An arginine on a helix stood at the heart of this site, with a glutamate one turn along and a strip of nonpolar side chains on the neighboring strands. The target was a bacterial DUF6883 domain-containing protein, and the binder was a nanobody.

Target sequence: MNAEHAVIDPKKLAAYALDSTHPTGGHKARVFESALGYNPTNADVLAARIQEGVLSAPAKVLQANNYGQTMAVDMPILGVNGETAIVRTGWMYETDALVPRLTTIFVK

Starting nanobody: QVQLVESGGGLVQVGGSLRLSCVVSGSDFSLTTSGWYRQAPGKRREMVADILRRGTAIYAGSVKGRFTISRDNAKKTSYLQMNNVKPEDTGVYYCRLALLKGYWGQGTQVTVSS

Predicted starting complex, target first:
Amino acid sequence: MNAEHAVIDPKKLAAYALDSTHPTGGHKARVFESALGYNPTNADVLAARIQEGVLSAPAKVLQANNYGQTMAVDMPILGVNGETAIVRTGWMYETDALVPRLTTIFVK
Amino acid sequence: QVQLVESGGGLVQVGGSLRLSCVVSGSDFSLTTSGWYRQAPGKRREMVADILRRGTAIYAGSVKGRFTISRDNAKKTSYLQMNNVKPEDTGVYYCRLALLKGYWGQGTQVTVSS
Repeated sequence: MNAEHAVIDPKKLAAYALDSTHPTGGHKARVFESALGYNPTNADVLAARIQEGVLSAPAKVLQANNYGQTMAVDMPILGVNGETAIVRTGWMYETDALVPRLTTIFVK
Repeated sequence: QVQLVESGGGLVQVGGSLRLSCVVSGSDFSLTTSGWYRQAPGKRREMVADILRRGTAIYAGSVKGRFTISRDNAKKTSYLQMNNVKPEDTGVYYCRLALLKGYWGQGTQVTVSS
């Protein structure tokens, strides 16, 4: 996995993964806040820690889908509250892409 | 055994400056993220600043532009330069290594007075 050029957009983290009011993903966002203290106001911290973690953690190749090859990376993430939890990150190489894109994230 | 020793705390006037140090022993300091957390009485512990393994610094919004984190890998030391301090900066300051799950030092007290 070409992790050095992986792209993580903090605004997308804030809007989807960390928005506790989101109808379909809100429970994952509430776990991020209760376990690690992440919420939309500090999404940039989470993004930077995931970017570093993906450089050092092994990727698991998952099934391909209509859009490309998917992968998972589990990594220990330090919270803004000082706690640590294992976070699963899901990645996709779109067809012919050279760099992966973050598609899912949640606290395990 | 790994140890984290914070120092440099004390009494400082509003608008003043203070430099905190954290000396790490028993660990490979250069292979991990090091950071600073603080806890005021009656409040939960919160992140202040991190310096990532590759040297990028990250700050809590409340301290951006006022605090600077740095490190010296040869001395296994992390520094927090606190400038333009405010009353809300009062608390016990702890350093932490990301690889050292559950390890907290004794901390160093910073008290900001008007």

All structures and binding outcomes here were computed, and none was measured. Residues are numbered sequentially along each chain, not by an antibody scheme.

At the start, the nanobody's CDR2 faced the target helix carrying Arg49 and Glu52, while its framework and CDR3 met the stretch from target Leu78 to Gly82. Each variant was compared with the parent sequence, meaning the best design up to that point.

## R54S

Binder Arg54, in CDR2, formed a salt bridge with target Glu4. With R54S, the binder was expected to bind about as tightly, and the parent sequence stayed. The variant could not be placed reliably, so its contacts were unclear, but the salt bridge seemed dispensable.

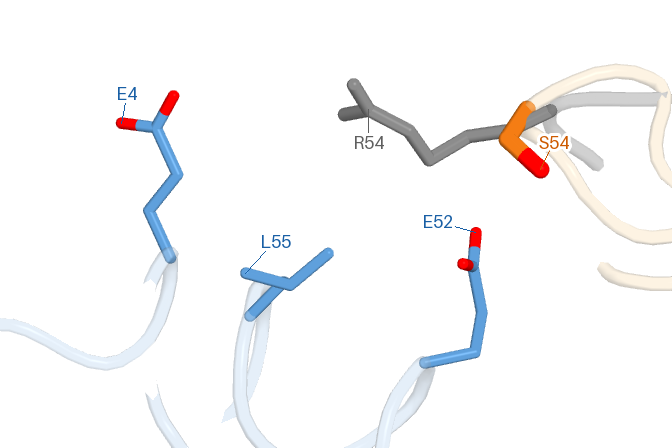
R54S near target Glu4, Glu52 and Leu55, with the old side chain gray, the new one orange and target residues blue. Each close-up shows one of several predicted models, with close polar atoms joined by dashes; the text counts only contacts that most of the models share.

## D50S

Binder Asp50, also in CDR2, paired its charge with target Arg49. The predicted verdict on D50S was neutral, and it was not kept. Serine hydrogen-bonded to the same arginine, although binder Tyr37 stopped doing so. A small polar group could apparently stand in for the charge.

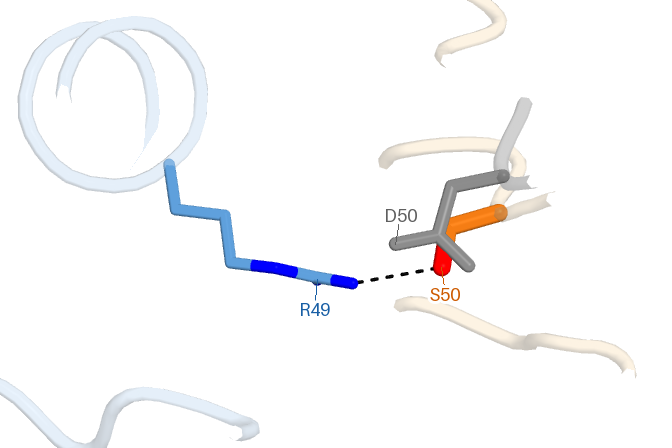
D50S beside target Arg49.

## D50P

Proline next replaced the binder aspartate that bridged to target Arg49. Binding was expected to decrease relative to the parent sequence, which was retained. No dependable pose emerged. Proline offers the arginine no side-chain partner and restricts the backbone, either of which may have mattered.

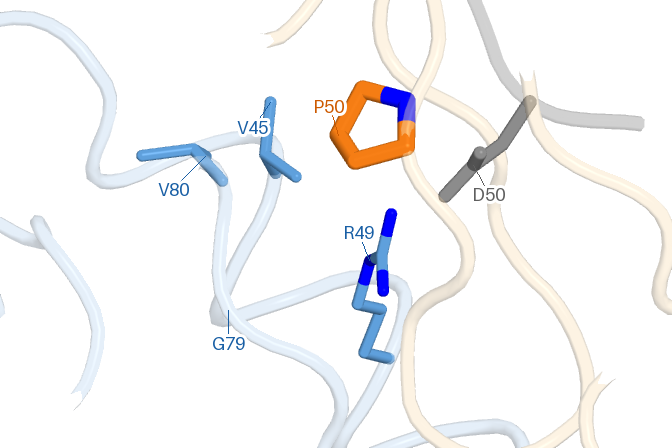
D50P laid onto the earlier design's pose, with target Val45, Arg49, Gly79 and Val80.

## L52H and R53N

In CDR2, binder Leu52 rested against target Ala48 and Glu52, and the backbone of binder Arg53 hydrogen-bonded to that glutamate. With L52H and R53N, predicted binding was about unchanged, and neither was kept. In a shifted pose, the histidine hydrogen-bonded to target Glu52 and the asparagine grazed target Ser56. Binder Thr33 lost its bond to the glutamate, so the new contacts may simply have replaced old ones.

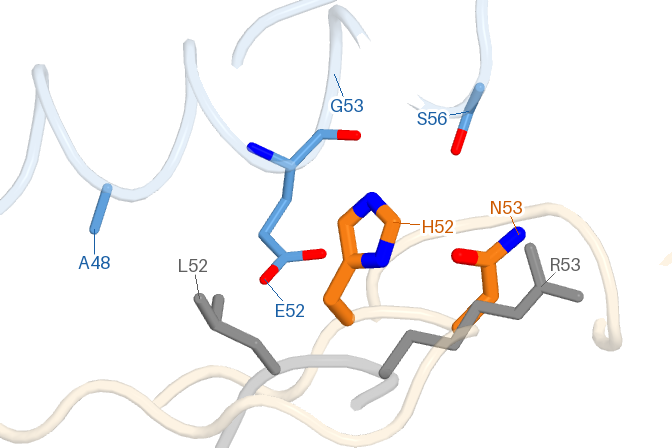
L52H and R53N with target Ala48, Glu52, Gly53 and Ser56.

## T33Q and T56R

Binder Thr33, in CDR1, hydrogen-bonded to target Glu52, while Thr56 in CDR2 had no lasting contact. T33Q with T56R came out as a predicted gain and became the parent sequence. The glutamine lay along target Arg49 and bonded to its backbone, and the new arginine brushed target Ala48. Longer side chains may have reached the helix more easily, but neither mutation was tested alone.

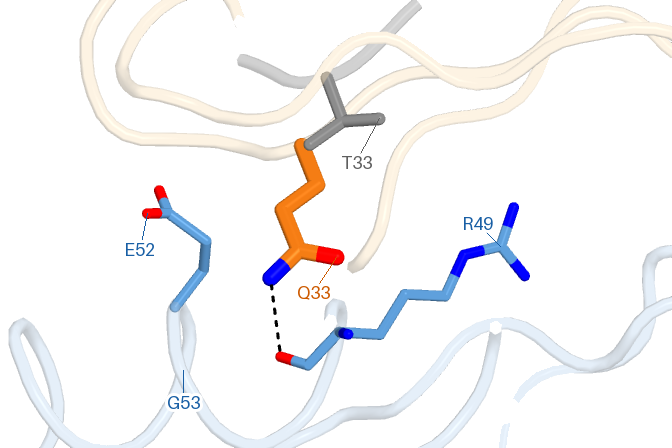
T33Q with target Arg49, Glu52 and Gly53.

## R96N and L97W

In CDR3, binder Arg96 leaned on target Leu78 and hydrogen-bonded to target Thr84 and the Gly82 backbone. Binder Leu97 only skimmed target Leu78 and Thr84. After R96N and L97W, binding was expected to stay level, so the parent sequence stood. The pose moved, the asparagine kept only the leucine contact, and the tryptophan found no regular partner. Binder Tyr37 and Ile58 gained nonpolar contacts, perhaps offsetting the lost bonds.

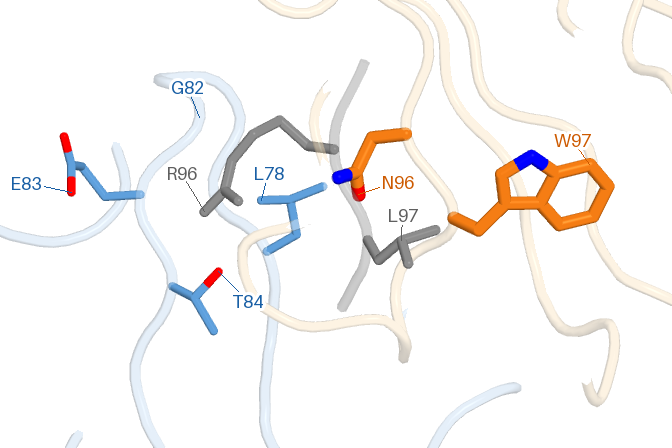
R96N and L97W with target Leu78, Gly82, Glu83 and Thr84.

## A57I

Binder Ala57, in CDR2, made no consistent contact with the target. With A57I, the binder was expected to bind more tightly, and the mutation was carried forward. Isoleucine made no such contact either, but binder Tyr37, Arg56 and Ile58 settled against target Leu78, Ala48 and Arg49, respectively, while binder Gln33 let go of Arg49. The effect was probably indirect, perhaps through the shape of CDR2.

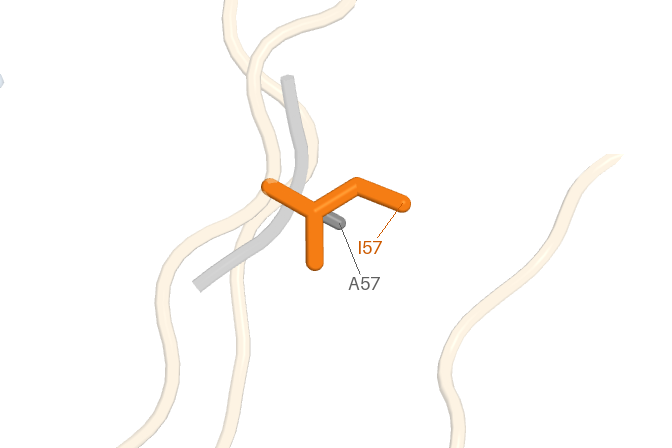
A57I, with no target residue close enough to be drawn.

## D50I and L52M

These mutations replaced binder Asp50, the salt-bridge partner of target Arg49, and binder Leu52, which covered target Ala48 and Glu52. The predicted verdict was a large loss, and both were dropped. The variant had no trustworthy pose. A branched, nonpolar side chain facing the arginine was a plausible cause, though methionine's share could not be separated.

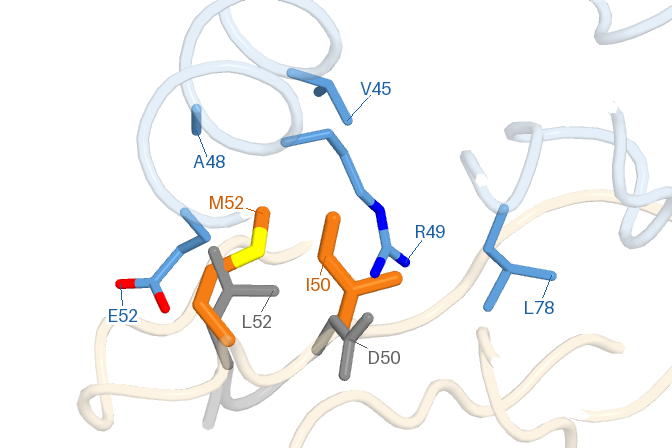
D50I and L52M with target Val45, Ala48, Arg49, Glu52 and Leu78.

## L52Q and R56A

Binder Leu52 and Arg56 both touched target Ala48, and the leucine also met target Glu52. Once L52Q and R56A were introduced, binding was expected to fall, and the parent sequence remained. The glutamine held only the glutamate contact, and the alanine had no stable partner. Binder Tyr37 also left target Leu78 and Val80, so poorer nonpolar packing was a likely explanation.

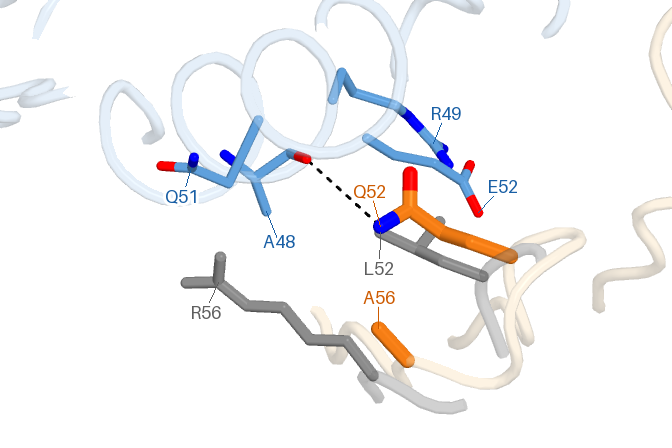
L52Q and R56A with target Ala48, Arg49, Gln51 and Glu52.

## R54I and R96F

Binder Arg54 now lay against target Glu52 and Leu55, with a backbone hydrogen bond to the glutamate, and binder Arg96 touched target Leu78. With R54I and R96F, the binder was expected to bind less tightly, and neither was adopted. Isoleucine kept the backbone bond and the Leu55 contact, and phenylalanine still met Leu78. So little changed that the contacts did not clearly explain the result.

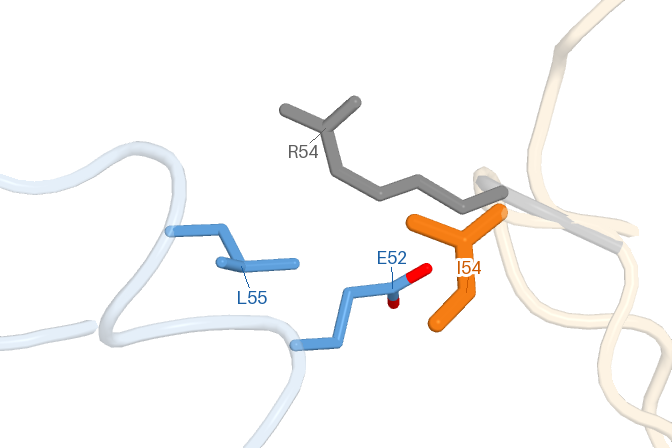
R54I with target Glu52 and Leu55.

## D50T

Threonine alone replaced binder Asp50 and its salt bridge to target Arg49. The predicted verdict was a large loss, and the variant, which could not be positioned with confidence, was discarded. Serine had been tolerated, albeit in an earlier parent sequence, so a hydroxyl was apparently not enough. Threonine and isoleucine both branch next to the backbone, which may fit badly here.

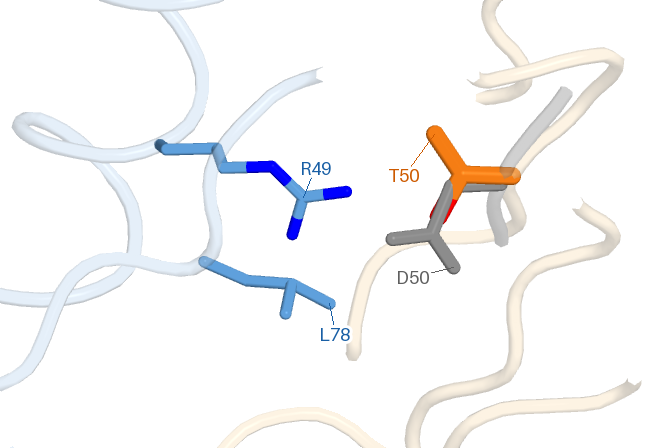
D50T with target Arg49 and Leu78.

## I57T

Binder Ile57 had no persistent target contact. With I57T in place, binding was expected to decrease, and isoleucine stayed. Threonine also remained off the target, and the packing that binder Tyr37, Arg56 and Ile58 had gained with A57I disappeared. Since threonine is branched too, isoleucine's nonpolar bulk seemed to be what helped.

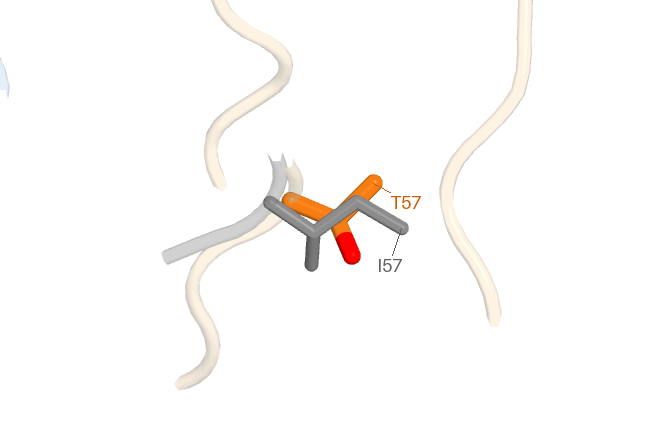
I57T, with no target residue within drawing range.

## I58V and L100V

Binder Ile58, in CDR2, rested on target Arg49, while Leu100 in CDR3 had no regular partner. With I58V and L100V, the binder was expected to bind more tightly, and this became the parent sequence. Binder Val58 met target Val45, and binder Val100 met target Pro76. Both valines found nonpolar partners, so either or both could have contributed.

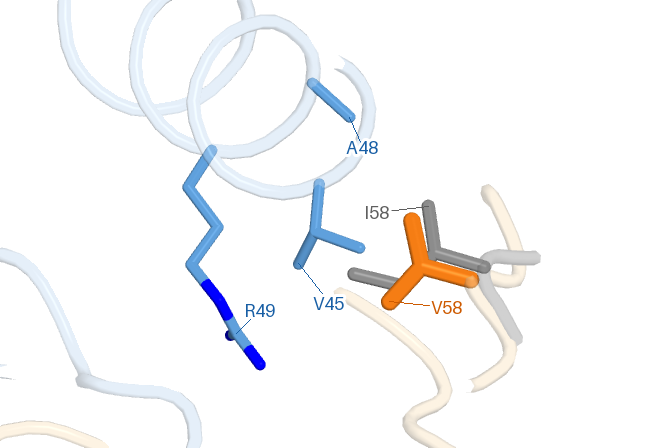
I58V with target Val45, Ala48 and Arg49.

## L52Y and V100G

Binder Leu52 sat against target Ala48 and Glu52, and binder Val100 against target Pro76. L52Y with V100G was a large predicted loss and was not retained. No reliable pose was found. Tyrosine may have crowded the helix, while glycine left no side chain for the proline, but the two effects could not be told apart.

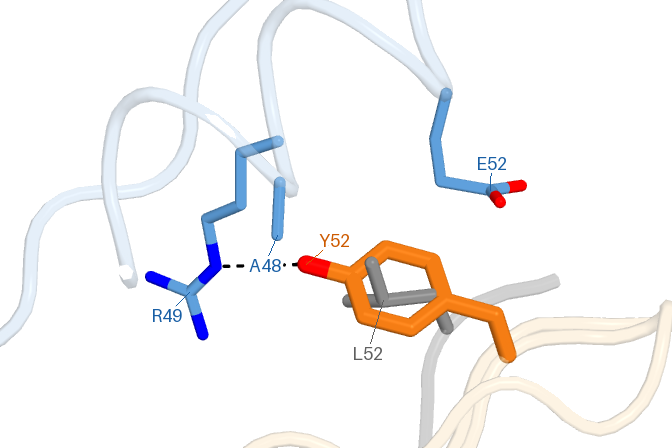
L52Y with target Ala48, Arg49 and Glu52.

## L99S

Binder Leu99, in CDR3, nestled against target Pro76 and Leu78, and its backbone hydrogen-bonded to target Thr84. After L99S, binding was expected to weaken, so leucine was kept. Serine held none of these contacts steadily. This nonpolar patch probably needed a sizable hydrophobic side chain, which may also have positioned the backbone for its bond.

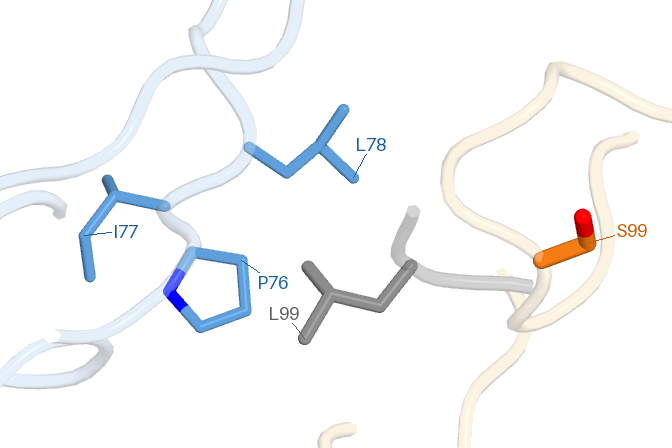
L99S with target Pro76, Ile77 and Leu78.

## L52F and V58T

Binder Leu52 contacted target Ala48 and Glu52, and binder Val58 contacted target Val45. With L52F and V58T, the binder was expected to bind far less tightly, and both were set aside. Phenylalanine spread onto target Arg49 as well, threonine only grazed target Val45 and Ala48, and binder Arg53 and Arg54 lost their backbone bonds to target Glu52. The ring may have displaced CDR2, or the hydroxyl may have suited the nonpolar patch poorly.

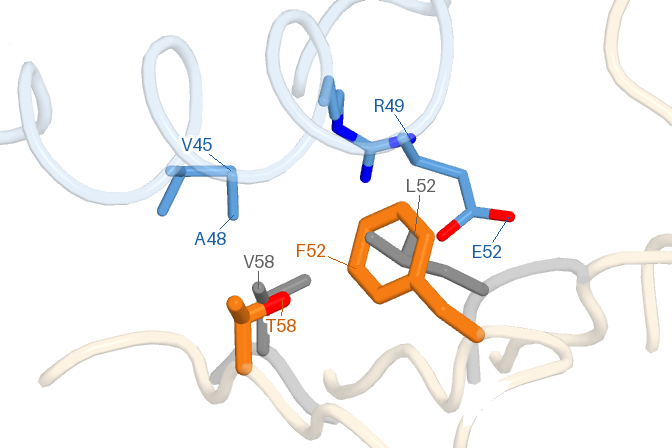
L52F and V58T with target Val45, Ala48, Arg49 and Glu52.

## A98G

Binder Ala98, in CDR3, had no lasting contact in the parent sequence. With A98G, binding was expected to increase, and the mutation was kept. Glycine only brushed target Leu78, but over in CDR2, binder Arg54 gained a salt bridge to target Glu52. Extra backbone freedom may have let the nanobody settle differently, though local contacts did not explain the gain.

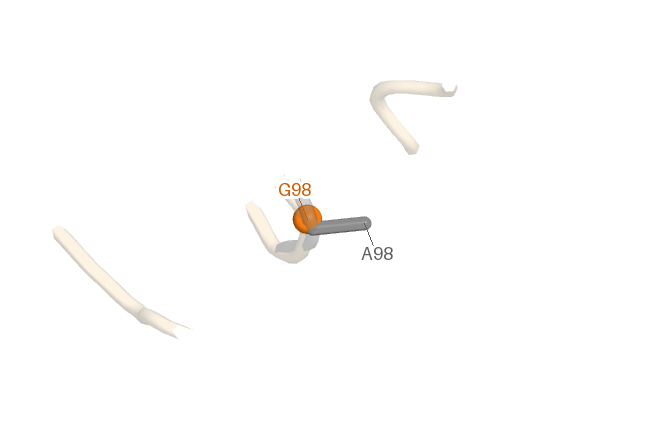
A98G, with no target residue near enough to be shown.

## What the predictions favored

The best design carried T33Q, T56R, A57I, I58V, A98G and L100V. It was predicted to bind far better than the starting nanobody, with a confidently modelled interface.

Final nanobody: QVQLVESGGGLVQVGGSLRLSCVVSGSDFSLTQSGWYRQAPGKRREMVADILRRGRIVYAGSVKGRFTISRDNAKKTSYLQMNNVKPEDTGVYYCRLGLVKGYWGQGTQVTVSS

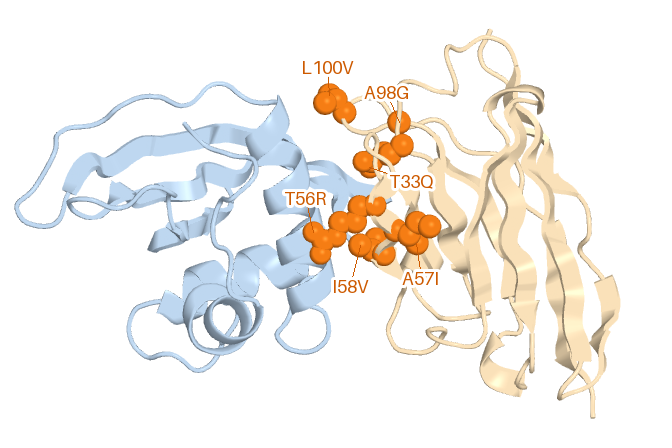
The final complex, with the target pale blue, the binder pale orange and side chains that differ from the start as orange spheres.

At the helix, the predictions favored binder Asp50 opposite target Arg49, with serine the only tolerated substitute tried. Binder Leu52 and Val58 supplied moderate nonpolar bulk, and Arg53, Arg54 and Arg56 met the target between Ala48 and Ser56. Along the strands, binder Leu99 covered target Pro76 and Leu78, helped by Val100 and Arg96. Binder Tyr37, Met47 and Trp104, never mutated, held the target's Gly79 to Gly82 turn. With little or no direct contact, isoleucine was preferred at binder position 57 and glycine at 98.

The predictions argued against proline or threonine at binder position 50, threonine at 57 and serine at 99. Isoleucine at 50 and phenylalanine or tyrosine at 52 also looked worth avoiding, although each was tried only alongside another mutation.